A nanobody against a YgiT-type zinc finger protein

A phenylalanine stood on one strand of our target, with a proline beside it and two tyrosines on other strands of the same site. The target was a YgiT-type zinc finger protein from Nocardioides, possibly just one domain of it, and the binder was a 112-residue nanobody.

Target sequence: MADVGEFPCVECGSSAVEVLRPHAVDRHGKLVVIRDVPMYECGSCGEVYLTPAVMKELDALVARLIAGGADEAIVHYQAA

Starting nanobody: EVQLVESGGGLVQAGGSLRLSCVASGIDLSLYLIAWYRQPPGNERDWVATIYLDRSNYADSVKGRFTVSRDNAKNTLYLQMNSLEPEDTATYYCWDGFNNIWGQGTLVTVSS

Residues were numbered sequentially along each chain, with no antibody numbering scheme. Every structure and effect described here came from a prediction, and real binding may differ.

That phenylalanine was the target's F7. At the start, the binder's L33, W95 and F98 lay against it, while the binder's W47 met the neighbouring P8. Nearby, the binder's CDR2 gathered around V10 in a target loop and formed salt bridges to the target's E11 and E47. From there, a script made substitutions, each time in the running best, and each variant was compared with that design.

Trial 1. L33N/N57I/F98W was expected to hurt badly, and the running best stayed as it was. In the binder, L33 of CDR1 had rested on the target's F7 and Y49, N57 of CDR2 on its V10, and F98 of CDR3 on its F7, Y40, Y49, T51 and P52. The variant could not be placed on the target with confidence. A polar amide among aromatic rings or an oversized tryptophan could have been responsible, but the three changes could not be separated.

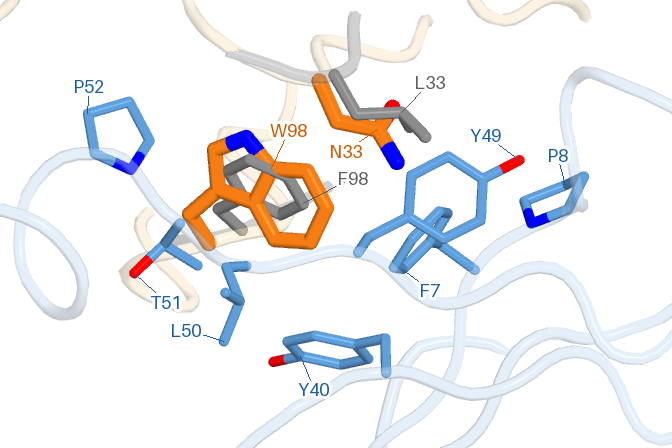
F98W and L33N near the target's F7, Y40, Y49 and P52, with old side chains in gray, new ones in orange and target residues in blue. Dashes in these pictures mark polar contacts in a single prediction; the text goes by what most predictions agree on, which may be fewer bonds.

Trial 2. With Y32H/L33I/R55G, the expected harm was large, and the variant was dropped. No reliable complex emerged. The binder's Y32 had touched the target's P52, and R55 had lain against V10 while pairing with the acidic E11 and E47. Glycine could supply neither charge nor reach, and isoleucine branches closer to the backbone than leucine. Either might have mattered, though neither was tested alone.

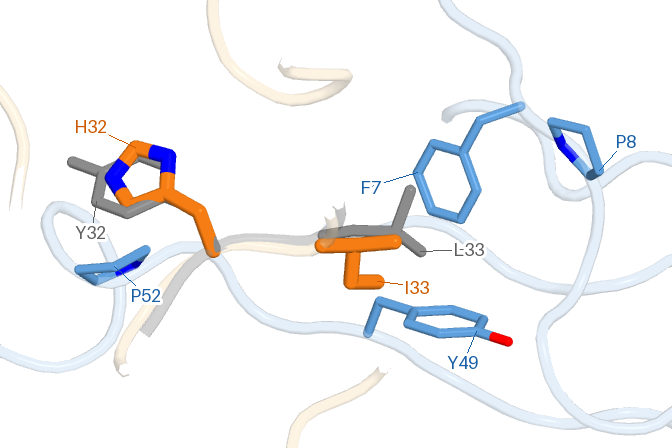
L33I and Y32H, laid onto the earlier design's pose, with the target's F7, P8, Y49 and P52.

Trial 3. I51Y was expected to help, and it became the running best. This CDR2 isoleucine had made no steady contact, and the tyrosine only grazed the target's V10. Next door, however, the binder's T50 gained a hydrogen bond to the backbone of the target's P8. The benefit may therefore have been indirect, with the larger side chain adjusting how CDR2 sat.

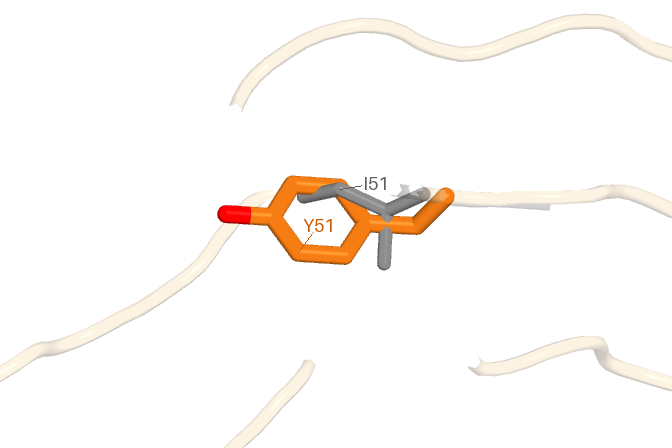
I51Y, with no target residue close enough to be drawn.

Trial 4. Y52N, one position along, was expected to hurt severely and was not kept. The binder's tyrosine had spanned the target's V10 and Y49, and with asparagine the prediction found no convincing arrangement. A short polar side chain probably could not cover those hydrophobic surfaces as the broad ring had.

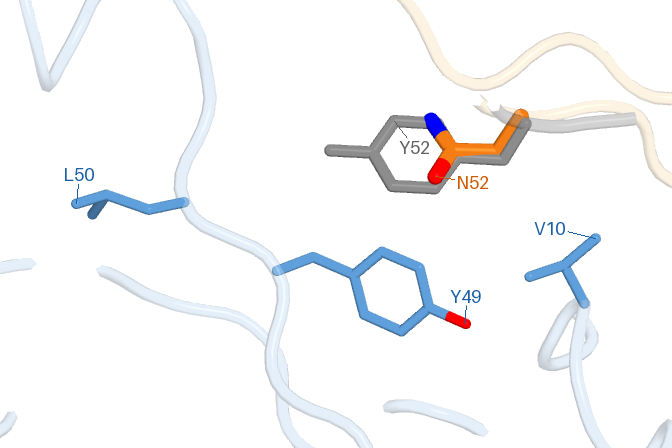
Y52N with the target's V10, Y49 and L50.

Trial 5. Y32S was expected to make little difference, so the running best kept its tyrosine. That CDR1 ring had leaned on P52, in a target helix, whereas serine made no lasting contact. Losing this contact cost almost nothing, which suggested that it contributed little.

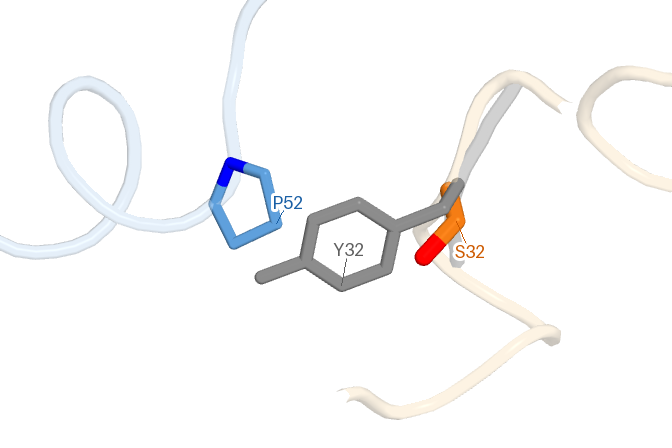
Y32S with the target's P52.

Trial 6. G97A, in CDR3, was expected to help and was carried forward. Glycine had only brushed the target's F7 and Y40, but alanine settled against F7. Its methyl group plausibly filled a small space beside the ring. Alanine also restricts the backbone more than glycine does, which may have steadied the loop carrying the binder's F98.

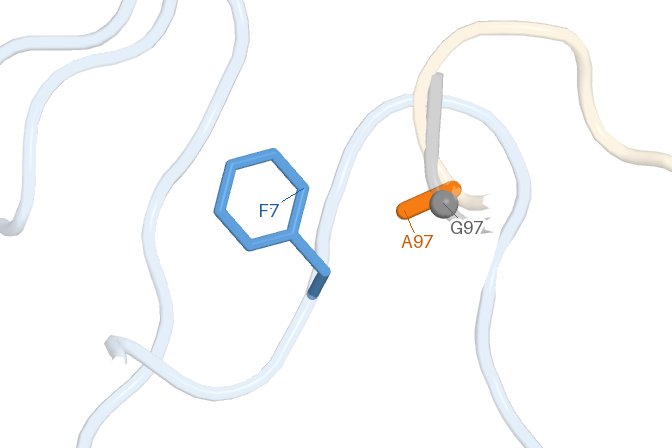
G97A with the target's F7.

Trial 7. For L53R/S56F/Y58S, all in CDR2, the expectation was that they would help, and all three entered the running best. Positions 53 and 58 had no steady contact before or after, and position 56 merely skimmed the target's V10 as either residue. What changed was the binder's N57, which gained a hydrogen bond to the backbone of the target's E11. The loop may have shifted slightly, but no single substitution could take the credit.

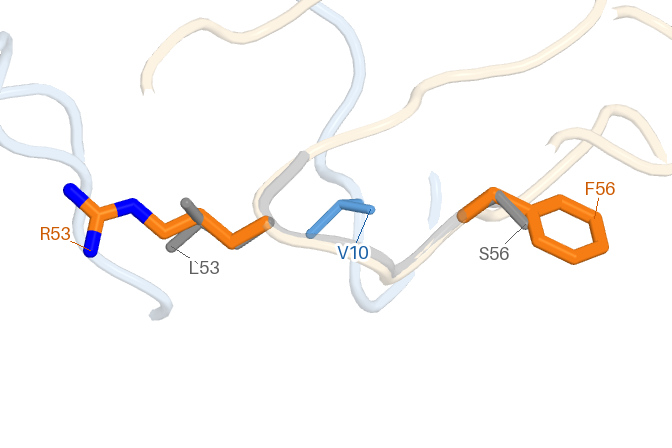
S56F and L53R with the target's V10.

Trial 8. Y51I restored the starting residue and was expected to hurt, so tyrosine stayed. Both side chains made only glancing contact with the target's V10, and the contacts did not explain the difference. Still, the result agreed with trial 3: tyrosine was preferred here, even after the surrounding loop had changed.

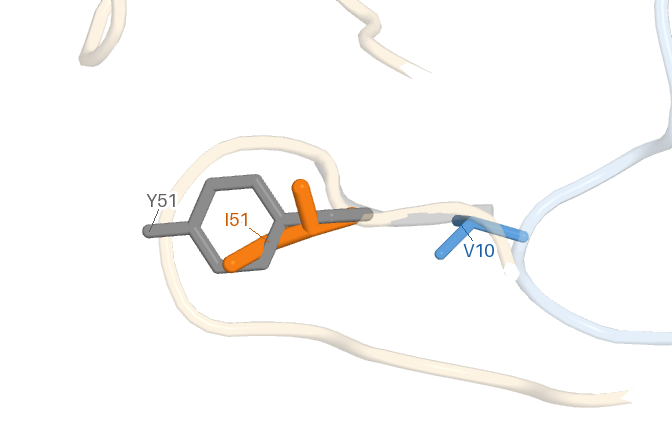
Y51I with the target's V10.

Trial 9. T50P was expected neither to help nor to hurt appreciably, and it was not adopted. The binder's threonine had touched the target's V10 and hydrogen-bonded to the backbone of P8, while proline lay against both without that bond. Elsewhere, the binder's Y52 gained a hydrogen bond to the backbone of the target's L50, and F98 also reached L50. In exchange, the binder's Y37 lost contact with P8, and N57 lost its bond to E11. The gains and losses apparently balanced.

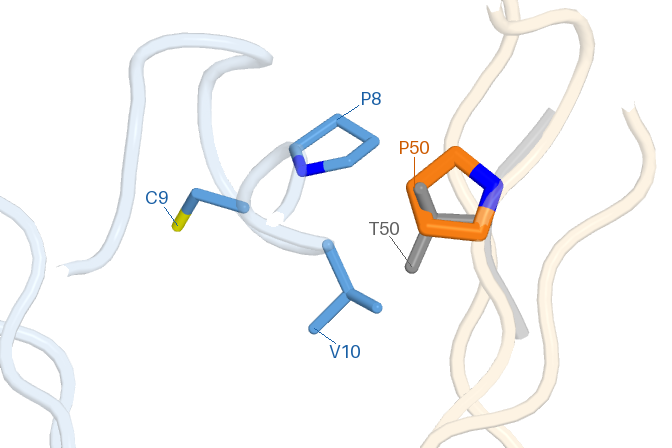
T50P with the target's P8, C9 and V10.

Trial 10. L33W was expected to hurt a great deal, and leucine remained. It had fitted against the target's F7 and Y49, but with tryptophan the nanobody had no dependable placement. Since both residues are hydrophobic, the likely problem was shape, with a rigid double ring in a space that suited leucine.

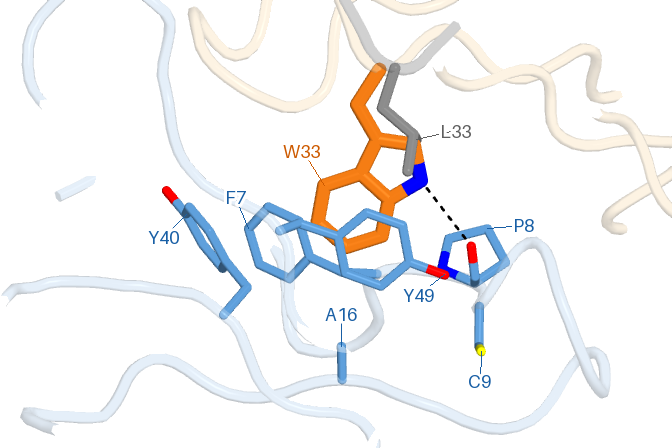
L33W with the target's F7, P8, Y40 and Y49.

Trial 11. L31I/L33F/A97Y was set aside because it was expected to hurt heavily. The binder's L31 had been only just within reach of the target's P52, whereas L33 and A97 both sat against F7. The variant gave no trustworthy complex. Putting two aromatic rings where smaller side chains had met F7 could have overcrowded it, though the blame could not be divided.

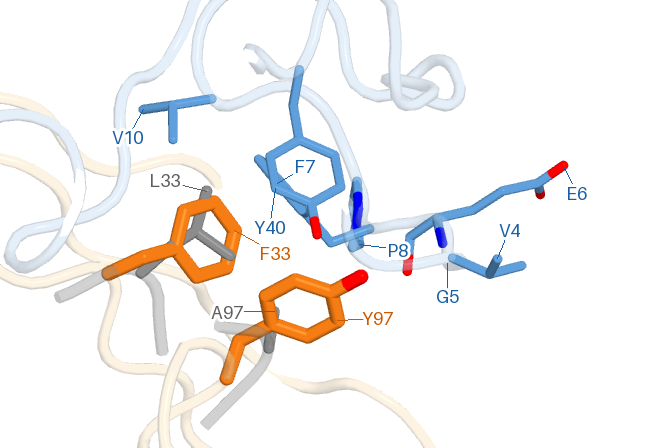
A97Y and L33F with the target's F7, P8, V10 and Y40.

Trial 12. T50L/F56L/F98L carried a large expected penalty and was discarded. The binding position became uncertain. Leucine could not offer the hydrogen bond that the binder's T50 had made to the target's P8, nor the flat face that F98 had presented to F7, Y40 and Y49. The binder's F56 had had only marginal contact with V10, but any of the three changes might have contributed.

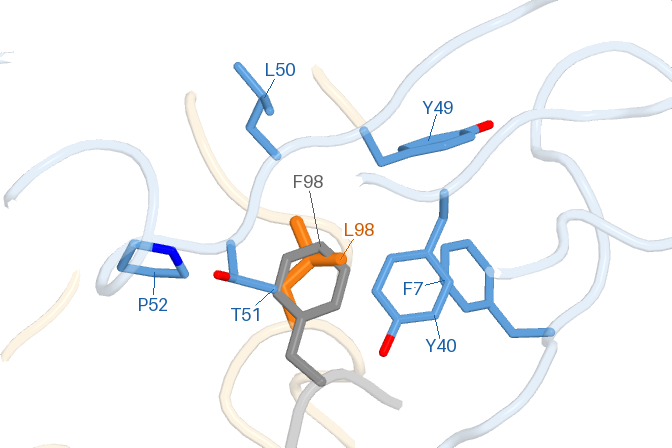
F98L with the target's F7, Y40, Y49, T51 and P52.

Trial 13. F98I, on its own, was expected to hurt sharply, leaving the running best unchanged. The phenylalanine had reached from the target's aromatic F7, Y40 and Y49 across to T51 and P52, and isoleucine yielded no credible pose. Hydrophobicity alone therefore seemed insufficient. The patch probably needed the length and flat shape of the ring.

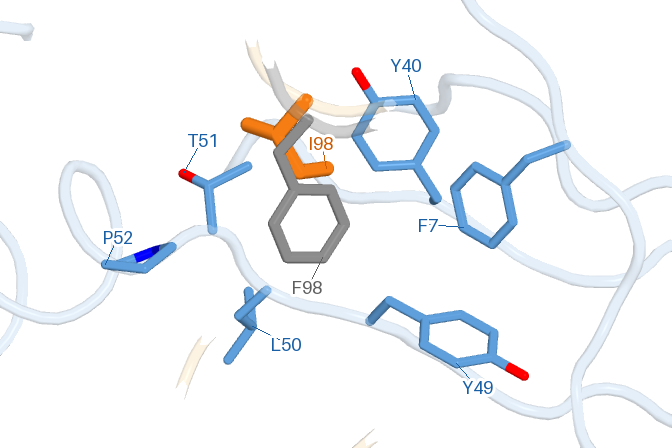
F98I with the target's F7, Y40, Y49, T51 and P52.

Trial 14. L31F left the expected binding much the same and was not taken up. Leucine and phenylalanine alike only grazed the target's P52. This CDR1 position apparently lay at the rim of the interface, where a ring had room but found little to hold.

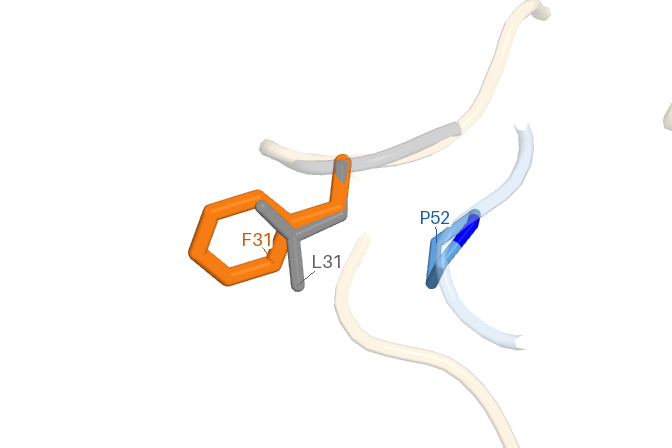
L31F with the target's P52.

Trial 15. F98E was expected to hurt greatly, and phenylalanine was retained. The nanobody could no longer be positioned reliably. Glutamate removed the ring that had met the target's F7, Y40 and Y49, and brought a negative charge to a largely nonpolar patch. Burying that charge would be costly, although the isoleucine result suggested that losing the ring was enough.

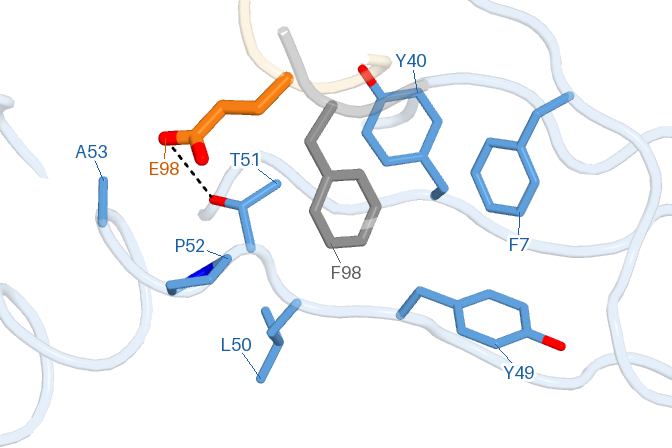
F98E with the target's F7, Y40, Y49, T51 and P52.

Trial 16. Y32M/F56Y/N57E was expected to hurt, and none of it was kept. Methionine preserved the contact with the target's P52, and tyrosine brushed V10 as phenylalanine had. Glutamate at 57 still touched V10 but lacked asparagine's hydrogen bond to the backbone of E11, and it added negative charge near that acidic target residue. This made N57E a reasonable suspect, though it was never isolated.

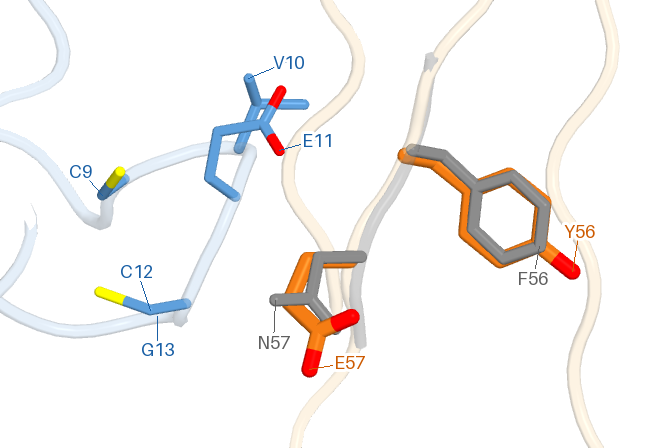
N57E and F56Y with the target's V10, E11, C12 and G13.

Trial 17. L33P was expected to do substantial harm and was rejected. Proline kept the contact with the target's F7 but lost Y49. The binder's L31 now met the target's P52, and F98 met L50, without making up the loss. Proline may have been too short, or may have strained the backbone. Together with the tryptophan result, this suggested that position 33 needed a close match in size and shape.

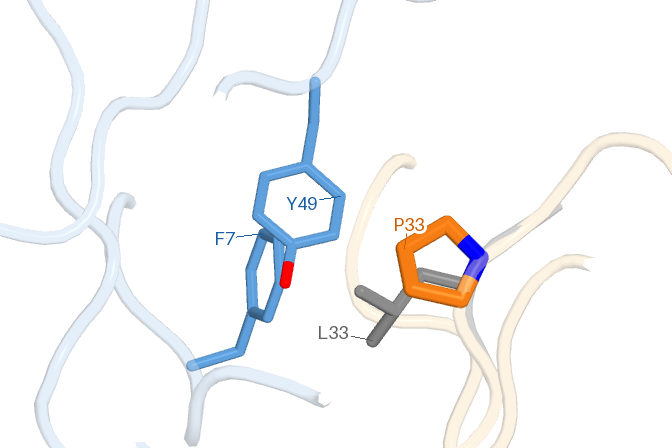
L33P with the target's F7 and Y49.

Trial 18. R53L/F56S/A97G returned three positions to their starting residues and was expected to hurt markedly, so the running best stood. Position 53 still made no steady contact, and 56 still skimmed the target's V10. Glycine at 97 went back to brushing F7 and Y40, and the binder's N57 lost its hydrogen bond to E11. The interface features gained in trials 6 and 7 thus disappeared together, which probably explained the size of the drop.

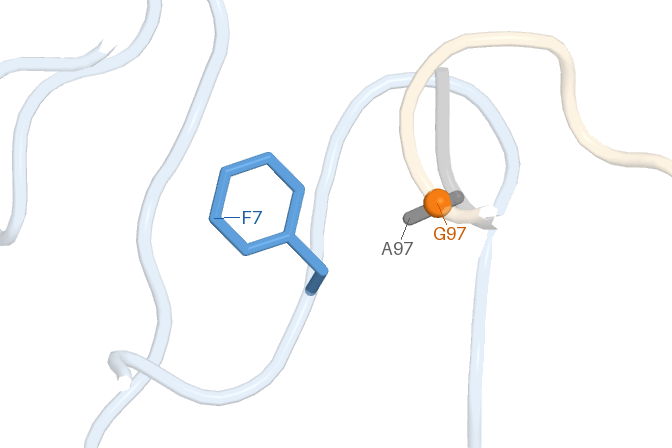
A97G with the target's F7.

Trial 19. N100T had essentially no expected effect, and asparagine stayed. At this CDR3 position, both residues made only faint contact with the target's V4. Exchanging one small polar side chain for another at the edge of the site seemed to matter little.

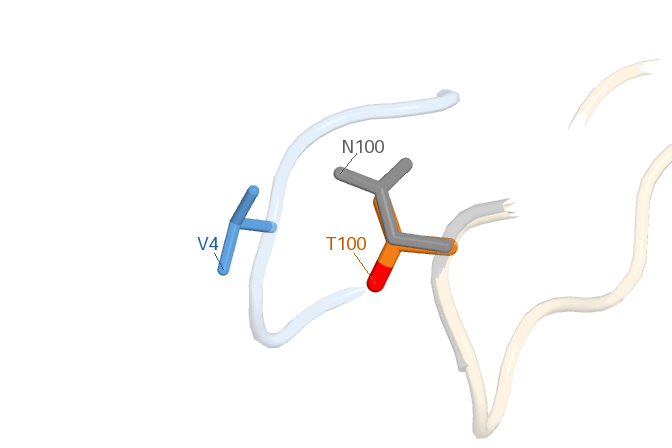
N100T with the target's V4.

The best design overall was the one reached in trial 7, carrying I51Y/L53R/S56F/Y58S/G97A. It was predicted to be far better than the start, although confidence in its interface was only moderate.

Final nanobody: EVQLVESGGGLVQAGGSLRLSCVASGIDLSLYLIAWYRQPPGNERDWVATYYRDRFNSADSVKGRFTVSRDNAKNTLYLQMNSLEPEDTATYYCWDAFNNIWGQGTLVTVSS

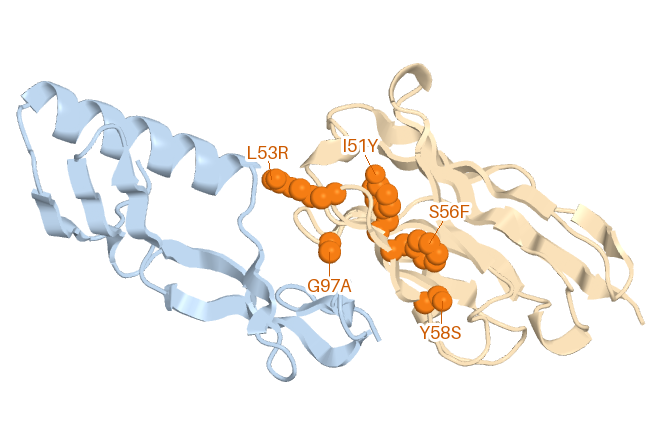
The whole final complex, with the target in pale blue, the binder in pale orange and the side chains that differ from the start as orange spheres.

So what did this target want from a binder? The predictions favored a closely fitted hydrophobic surface around the target's F7 and Y49: phenylalanine at binder position 98, leucine at 33, a small alanine at 97, and tyrosine at 52 reaching across to V10. The binder's Y37, W47, W95 and W102 extended that surface toward the target's A2 and P8, but were never varied.

Around the target's V10, the predictions favored tyrosine at binder position 51, and R53, F56 and S58 as a group, all apparently acting indirectly. The best design also had hydrogen bonds from T50 and N57 to the target's backbone, though these could be traded for other contacts, and salt bridges from R55 to E11 and E47, which were never tested alone. Binder positions 31, 32 and 100 each tolerated a substitution without gaining from it. The changes to avoid, on these predictions, were tryptophan or proline at 33, a short polar residue at 52, and a branched or acidic side chain in place of the ring at 98.